Reading Substitutions in a Minibinder for a DUF3304 Protein

The target is a DUF3304 domain-containing protein from Burkholderiales: MKSLLMFSRPVRWLLALCLGLTLTACASVGGPKLVNHAFNFDGWNDGWAKSVDLLEFAYGDQYPPVRAKSTNGKSVGNSWGVNGAMPVGEFLKLKWRLKASGEVVERQVDLRDRLPDDMANHELTFVIDGQQLFVYIVTPRAQSASVKQRTHRTWLSKYNVAYEIFPTREVAPKGN

The starting design is a 69-residue minibinder: PRRFRLRGLVSKEALDIAFALSLKHNVTVIVEFEGDSNIFTFIVSPDLGVDEFIDTVSQMFDVEIEEIQ

The two are predicted to dock like this:
């Protein structure tokens, strides 16, 4: 009898990557702590791109802000992501325009007391609904197969367990 | 940084690839995508790890990859 791996191909691939990197600790000396995680958003899958032009986004200060040339110009794009070893950002800053009214909204969220203690393999994302901002943590835990639709406003909650960190603070899910 | 267009993936696959392989190859992957299209741009840096990253993607996934700009 041959044993079959219980995990899907991407999960087995992730596990192999983690094992292969156990000897990289020497690269972290003297620099900021790097954590493998992601910051992503998708205004099309989340439905806000039809009514909102994103004008600025910044996740911490590890990358320069992405900014429109003017507040009455084209958006910077409503879908974007960054993935890799990077410092955990301390804030999320967003600016957007409501297409119908032309109103510009700016929000900044302090993430320092909202993020999980360990962001490894987690994803930060947001959803815009009019003037309201929702911020989510997407965990590496796959969503239950019985869940057929998103559990939260983020499209990613259909695939992975997620929880809200702004404006409310849901309790971080714990693996069983 | 080097830029690549990828075709033949859905959004979840593109994000999973970017996330999983960035760690293995010690690169950062920016993913740009537009709406519900199945066309993605990967911006990969630093240059040192990029060829191994792209070779791994092309070998392990049924995806068409074109370097752009």
């Amino acid at each position: 009898m041959k044993s079959l791996l219980m995990f899907s191909r991407p999960v087995r691939w992730l596990l192999a990557l983690c094992l292969g990197l156990t000897l990289t600790a020497c690269a972290s000396v003297g620099g900021p702590k790097l954590v493998n995680h992601a910051f992503n958003f998708d205004g099309w899958n989340d439905g806000w791109a039809k009514s909102v032009d994103l004008l600025e986004f910044a996740y911490g200060d590890q990358y320069p802000p992405v900014r429109a040339k003017s507040t009455n110009g084209k958006s910077v794009g409503n879908s974007w992501g960054v993935n890799g070893a990077m410092p955990v950002g301390e804030f999320l800053k967003l600016k957007w325009r409501l297409k119908a009214s032309g109103e510009v909204v700016e929000r900044q969220v302090d993430l320092r007391d909202r993020l999980p203690d360990d962001m490894a393999n987690h994803e930060l994302t947001f959803v815009i609904d009019g003037q309201q901002l929702f911020v989510y943590i997407v965990t590496p835990r796959a969503q239950s197969a019985s869940v057929k639709q998103r559990t939260h406003r983020t499209w990613l909650s259909k695939y992975n367990v997620a929880y809200e960190i702004f404006p409310t603070r849901e309790v971080a899910p714990k693996g069983n | 940084p080097r830029r690549f267009r990828l075709r033949g993936l859905v959004s979840k696959e593109a994000l999973d690839i970017a996330f999983a392989l960035s760690l293995k190859h010690n690169v950062t992957v920016i993913v740009e995508f537009e709406g519900d299209s199945n066309i993605f741009t990967f911006i990969v840096s630093p240059d040192l790890g990029v060829d191994e990253f792209i070779d791994t993607v092309s070998q392990m996934f049924d995806v068409e990859i074109e370097e752009i700009q």

At the site, the binder's second strand pairs with a target strand, with backbone hydrogen bonds from binder Val29 to target Asn83 and from binder Val31 to target Gly81. Binder Ile30 rests against target Trp80 and Val82, while the binder's first helix reaches target Trp155 and Tyr159. All structures and binding effects here are computed rather than measured.

Problem: Does Val31→Lys, in the second strand, reduce the binder's predicted affinity for the target?

Solution: No, predicted affinity increases. Lys31 keeps valine's backbone bond to target Gly81, packs against Trp80 and Gly81, and adds a hydrogen bond to Asn40. A long carbon chain with a polar tip plausibly suits this mixed surface, although the pose also shifts and rearranges the helix contacts. This design becomes the running best.

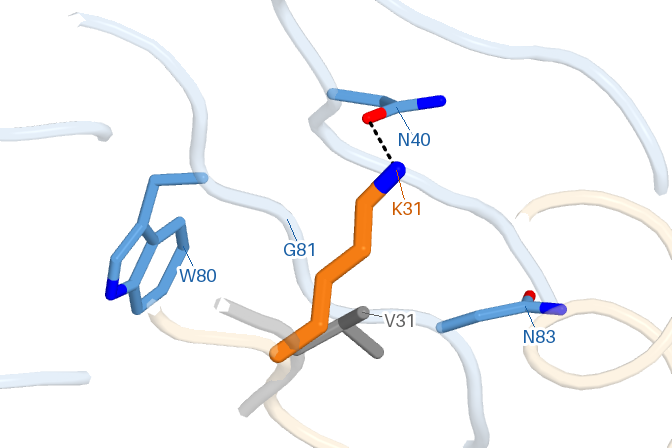
Val31→Lys with target Asn40, Trp80, Gly81 and Asn83, showing the old side chain in gray, the new in orange and target residues in blue. In every panel, a dashed line is a polar contact in that particular model; a bond that most other predictions lack is treated as absent in the text.

Problem: Is the Pro46→Ser variant expected to lose affinity?

Solution: Yes, a large loss is predicted, and the binder has no reliable placement. Pro46 lies in a loop without lasting target contact, so contacts do not explain the result. Its rigid ring may support the binder's fold. Proline stays.

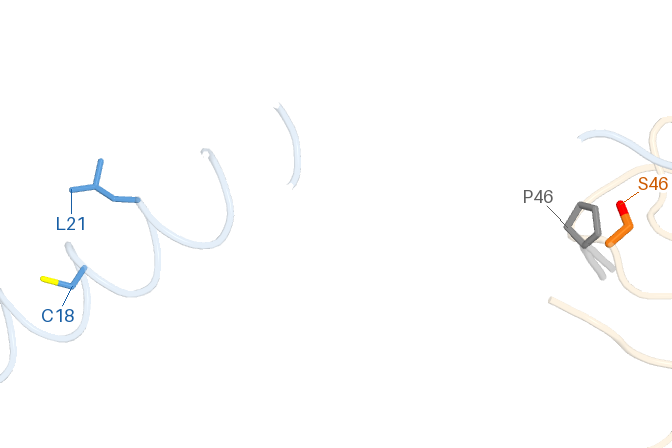
Pro46→Ser with target Cys18 and Leu21.

Problem: Say what Phe19→Trp, in the first helix, does to the modelled interaction.

Solution: It loosens the modelled interaction greatly. Phe19 lies against target Asn40, Gly81, Val82 and Asn83, whereas the tryptophan design finds no convincing pose. The larger ring may not fit against the target strand, and it is set aside.

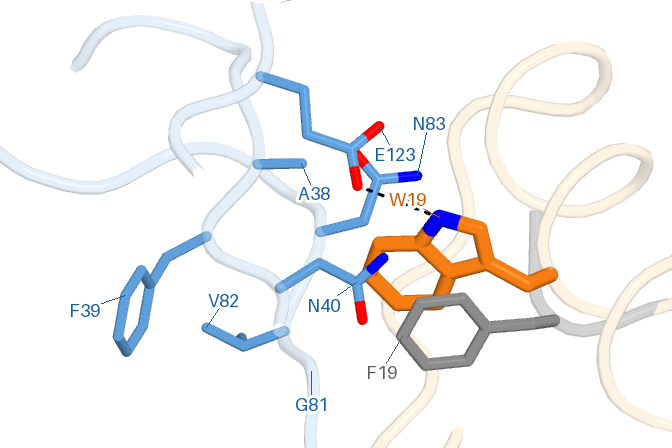
Phe19→Trp with target Asn40, Gly81, Val82 and Asn83.

Problem: Is the Lys12→Tyr variant predicted to be a poorer binder than the running best?

Solution: No, it is predicted to be about equivalent. From the first helix, Lys12 only grazes target Asp42 and Asn45. Tyrosine packs against both and against Trp44, and binder Glu13 gains a hydrogen bond to target Tyr159. The added contact brings no clear benefit, so lysine stays.

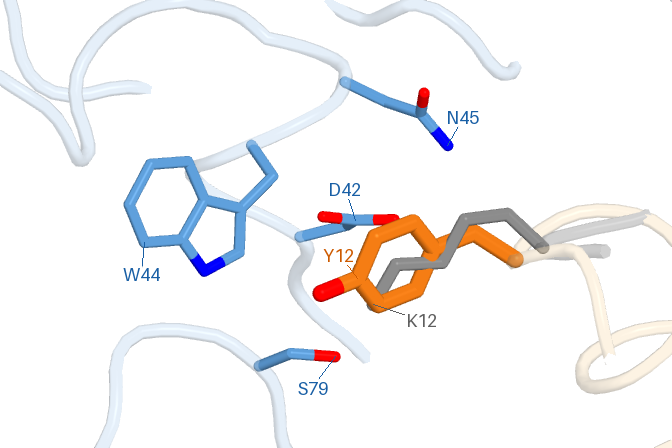
Lys12→Tyr with target Asp42, Trp44, Asn45 and Ser79.

Problem: Does Ser22→Lys, in the first helix, reduce computed affinity?

Solution: Yes, computed affinity falls sharply. Ser22 hydrogen-bonds to both the backbone and side chain of target Asn83, but with lysine the binder's position becomes uncertain. Lysine is probably too long to replace a hydroxyl at such close range. Serine is retained.

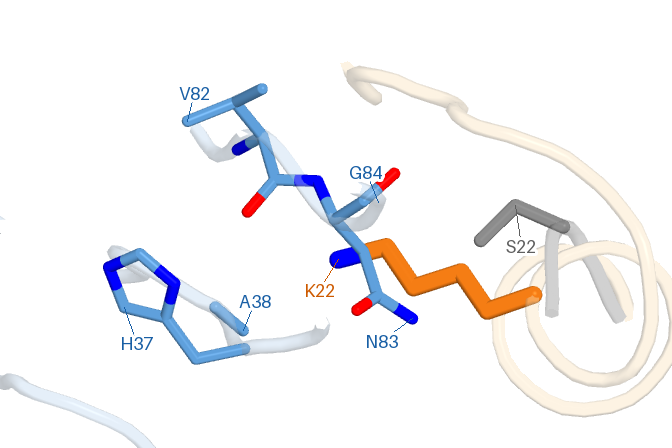
Ser22→Lys, laid onto the earlier design's pose, with target Val82, Asn83 and Gly84.

Problem: Does the Lys12→Arg variant lose predicted affinity?

Solution: No, it gains predicted affinity. Where lysine hardly reaches the target, arginine forms a salt bridge with Asp42, packs against Trp44 and hydrogen-bonds to Ser79. Its flat, charged end seems suited to an acid beside an aromatic ring. The running best now carries Arg12 and Lys31.

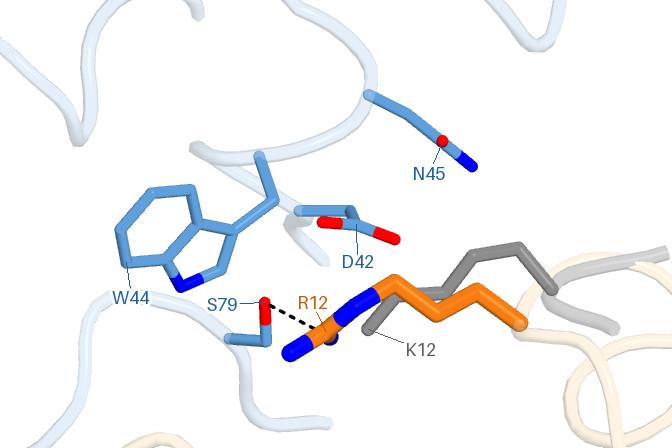
Lys12→Arg with target Asp42, Trp44, Asn45 and Ser79.

Problem: Say what Phe33→Arg, in the second strand, does to the computed interaction.

Solution: It weakens the computed interaction severely. Phe33 rests on target Ser79, while Arg33 pairs with target Asp42 and touches Trp44 in a different pose. Binder Arg12 uses those same partners in the running best, so the arginines may compete. Despite its salt bridge, the substitution is dropped.

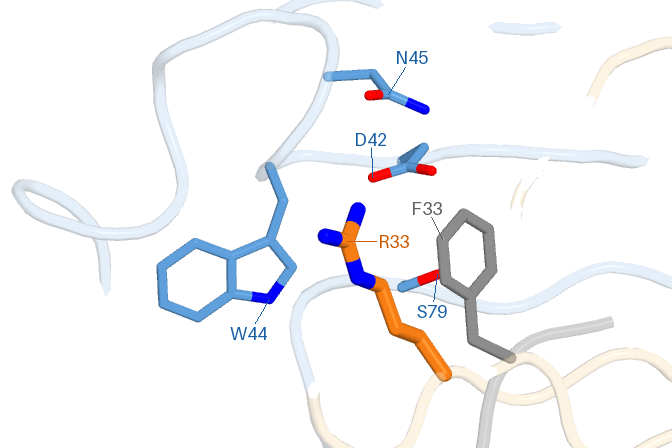
Phe33→Arg with target Asp42, Trp44, Asn45 and Ser79.

Problem: Is a design combining Ile30→Asn and Phe33→Tyr expected to bind more poorly than the running best?

Solution: Yes, it is predicted to be far poorer. Ile30 covers target Trp80 and Val82 and Phe33 meets Ser79, but no dependable pose emerges with the new pair. A polar asparagine may suit that hydrophobic patch badly, though the two effects cannot be separated. Neither substitution is kept.

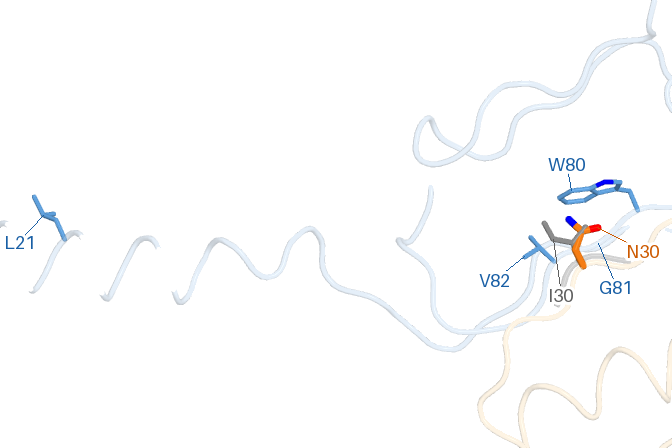
Ile30→Asn with target Trp80, Gly81 and Val82.

Problem: Do Arg12→Lys and Asp16→Glu, both in the first helix, together reduce predicted affinity?

Solution: No, predicted affinity seems steady. Lys12 trades arginine's contacts for packing against target Asn45 and Trp155. Glu16, like aspartate, hydrogen-bonds to target Asn40, touches Trp155 and sits near the like-charged Glu123. Since lysine alone fares worse than arginine, glutamate may compensate, but the contacts do not show how. The running best is unchanged.

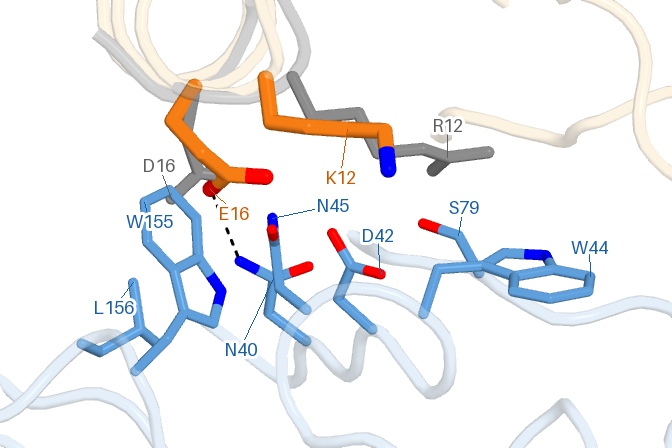
Arg12→Lys and Asp16→Glu with target Asn40, Asp42, Trp44, Asn45 and Trp155.

Problem: Does the Lys31→Asn variant lose computed affinity?

Solution: Yes, much of the computed affinity is lost. Lys31 engages target Asn40, Trp80 and Gly81, whereas the asparagine design cannot be placed with confidence. Length alone is an unlikely cause, because the short valine also pairs with Gly81. Asparagine offers less nonpolar surface than either and tends to favor strands less, which may matter here. Lysine stays.

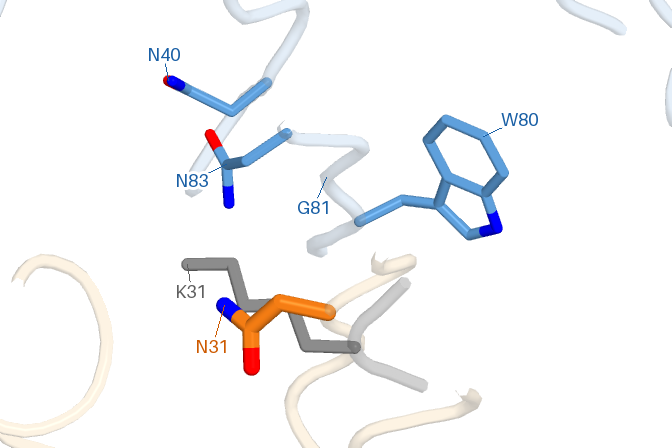
Lys31→Asn with target Asn40, Trp80, Gly81 and Asn83.

Problem: Say what Leu48→Met, in a binder loop, does to the modelled interaction.

Solution: Nothing notable; the modelled interaction holds. The pose shifts, but neither side chain touches the target consistently. The running best keeps leucine.

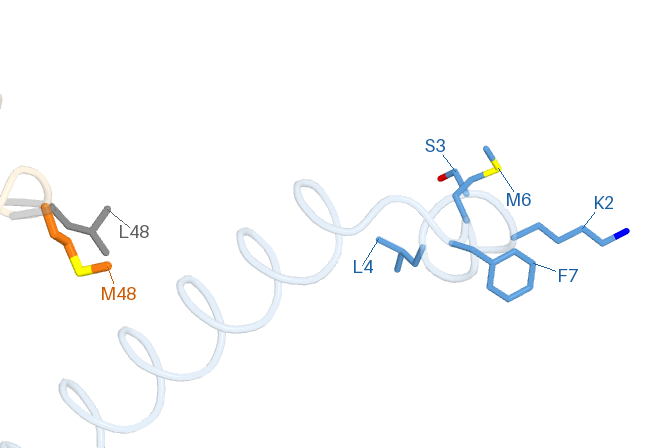
Leu48→Met with target Leu4, Met6 and Phe7.

Problem: Is the Leu48→Val variant predicted to be a poorer binder than the running best?

Solution: No, it is predicted to bind about equally well. Valine also lacks a steady target partner. Binder Arg12 loses its hydrogen bond to target Ser79 at no evident cost, suggesting that this bond is dispensable. Leucine again stays.

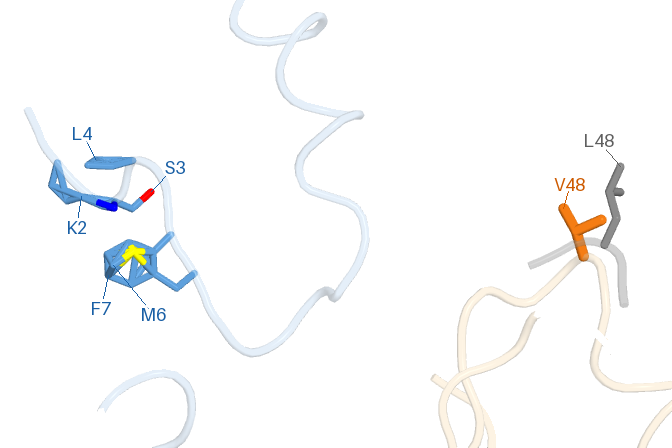
Leu48→Val with target Leu4, Met6 and Phe7.

Problem: Does Ala20→Asp, in the first helix, reduce expected affinity?

Solution: Yes, expected affinity drops steeply, and no trustworthy pose remains. Ala20 only brushes target Asn83, which hardly explains the loss. A larger, charged side chain may disturb the helix or its packing. Alanine is retained.

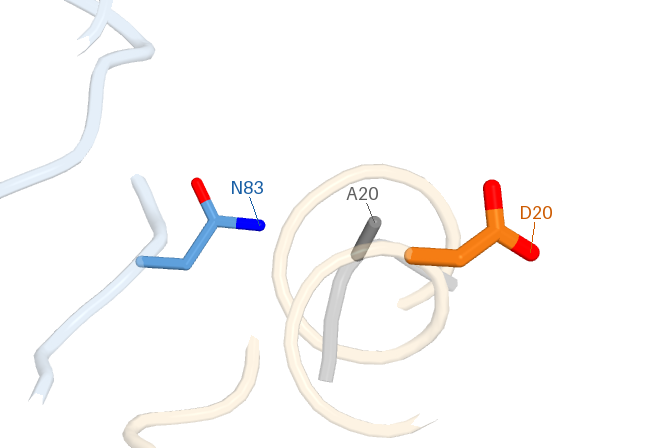
Ala20→Asp, laid onto the earlier design's pose, with target Asn83.

Problem: Does a design with Pro1→Trp and Ile30→Trp lose predicted affinity?

Solution: Yes, it is predicted to lose affinity. Position 1 has no lasting target contact before or after. Trp30 keeps isoleucine's partners, target Trp80 and Val82, and adds Tyr63, but the pose shifts. Binder Arg12 loses its bonds to target Asp42 and Ser79, while binder Asp16 loses its bond to target Asn40 and approaches the like-charged Asp42. Bulk at position 30 may displace the helix, though neither substitution is tested alone. Both are set aside.

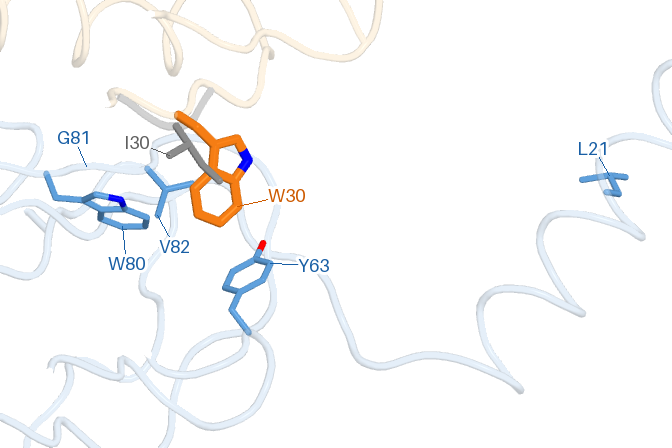
Ile30→Trp with target Tyr63, Trp80 and Val82.

Problem: Say what Phe19→Thr and Phe33→Asp together do to the computed interaction.

Solution: They tighten the computed interaction greatly. Thr19 gives up phenylalanine's broad packing but still hydrogen-bonds to target Asn83. Where Phe33 simply leans on target Ser79, Asp33 hydrogen-bonds to Trp44 and the backbone of Asn78 and Ser79, and its own backbone pairs with Ser79. The pose shifts: binder Ser11 gains bonds to target Asp42 and Asn45 and packs against Trp155, while binder Arg12 leaves target Asp42, Trp44 and Ser79. Smaller polar side chains may let the strands pair further along, but neither substitution can take the credit alone. Both enter the running best.

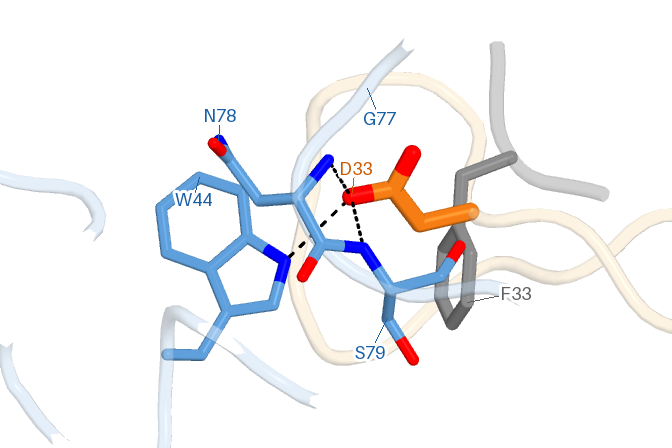
Phe33→Asp with target Trp44, Gly77, Asn78 and Ser79.

The best design overall carries Lys12→Arg, Phe19→Thr, Val31→Lys and Phe33→Asp, and is predicted to bind far better than the start: PRRFRLRGLVSREALDIATALSLKHNVTVIKEDEGDSNIFTFIVSPDLGVDEFIDTVSQMFDVEIEEIQ

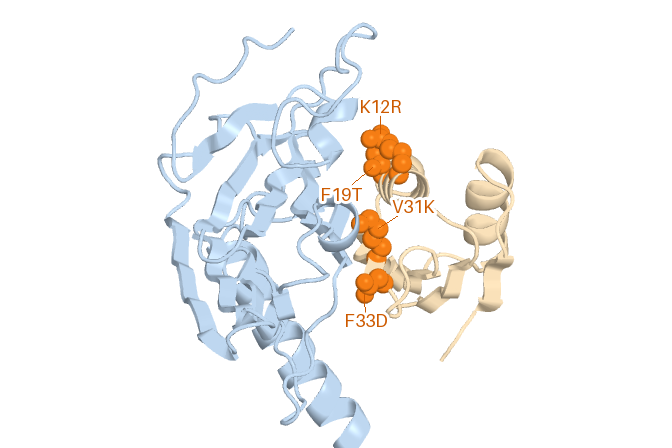
The final complex, with the target in pale blue, the binder in pale orange and side chains that differ from the start as orange spheres.

The predictions favor a binder whose backbone at positions 29, 31 and 33 pairs with target Asn83, Gly81 and Ser79. Along that strand, they favor a medium-sized hydrophobic residue at 30 against target Trp80 and Val82, and lysine at 31 reaching target Asn40. Aspartate at 33, bonded to target Trp44 and the nearby backbone, does well in combination with threonine at 19.

On the binder's helix, small polar residues serve at 19 and 22 beside target Asn83, and at 11 beside target Asp42 and Asn45. Arginine is favored at 12, although it finally rests against target Trp155 and Tyr159, where its advantage is untested.

The predictions argue against tryptophan at 19, aspartate at 20, lysine at 22, asparagine at 31, arginine at 33 and serine in place of Pro46. Asparagine and tryptophan at 30 also look unfavorable, though each appears only alongside another substitution.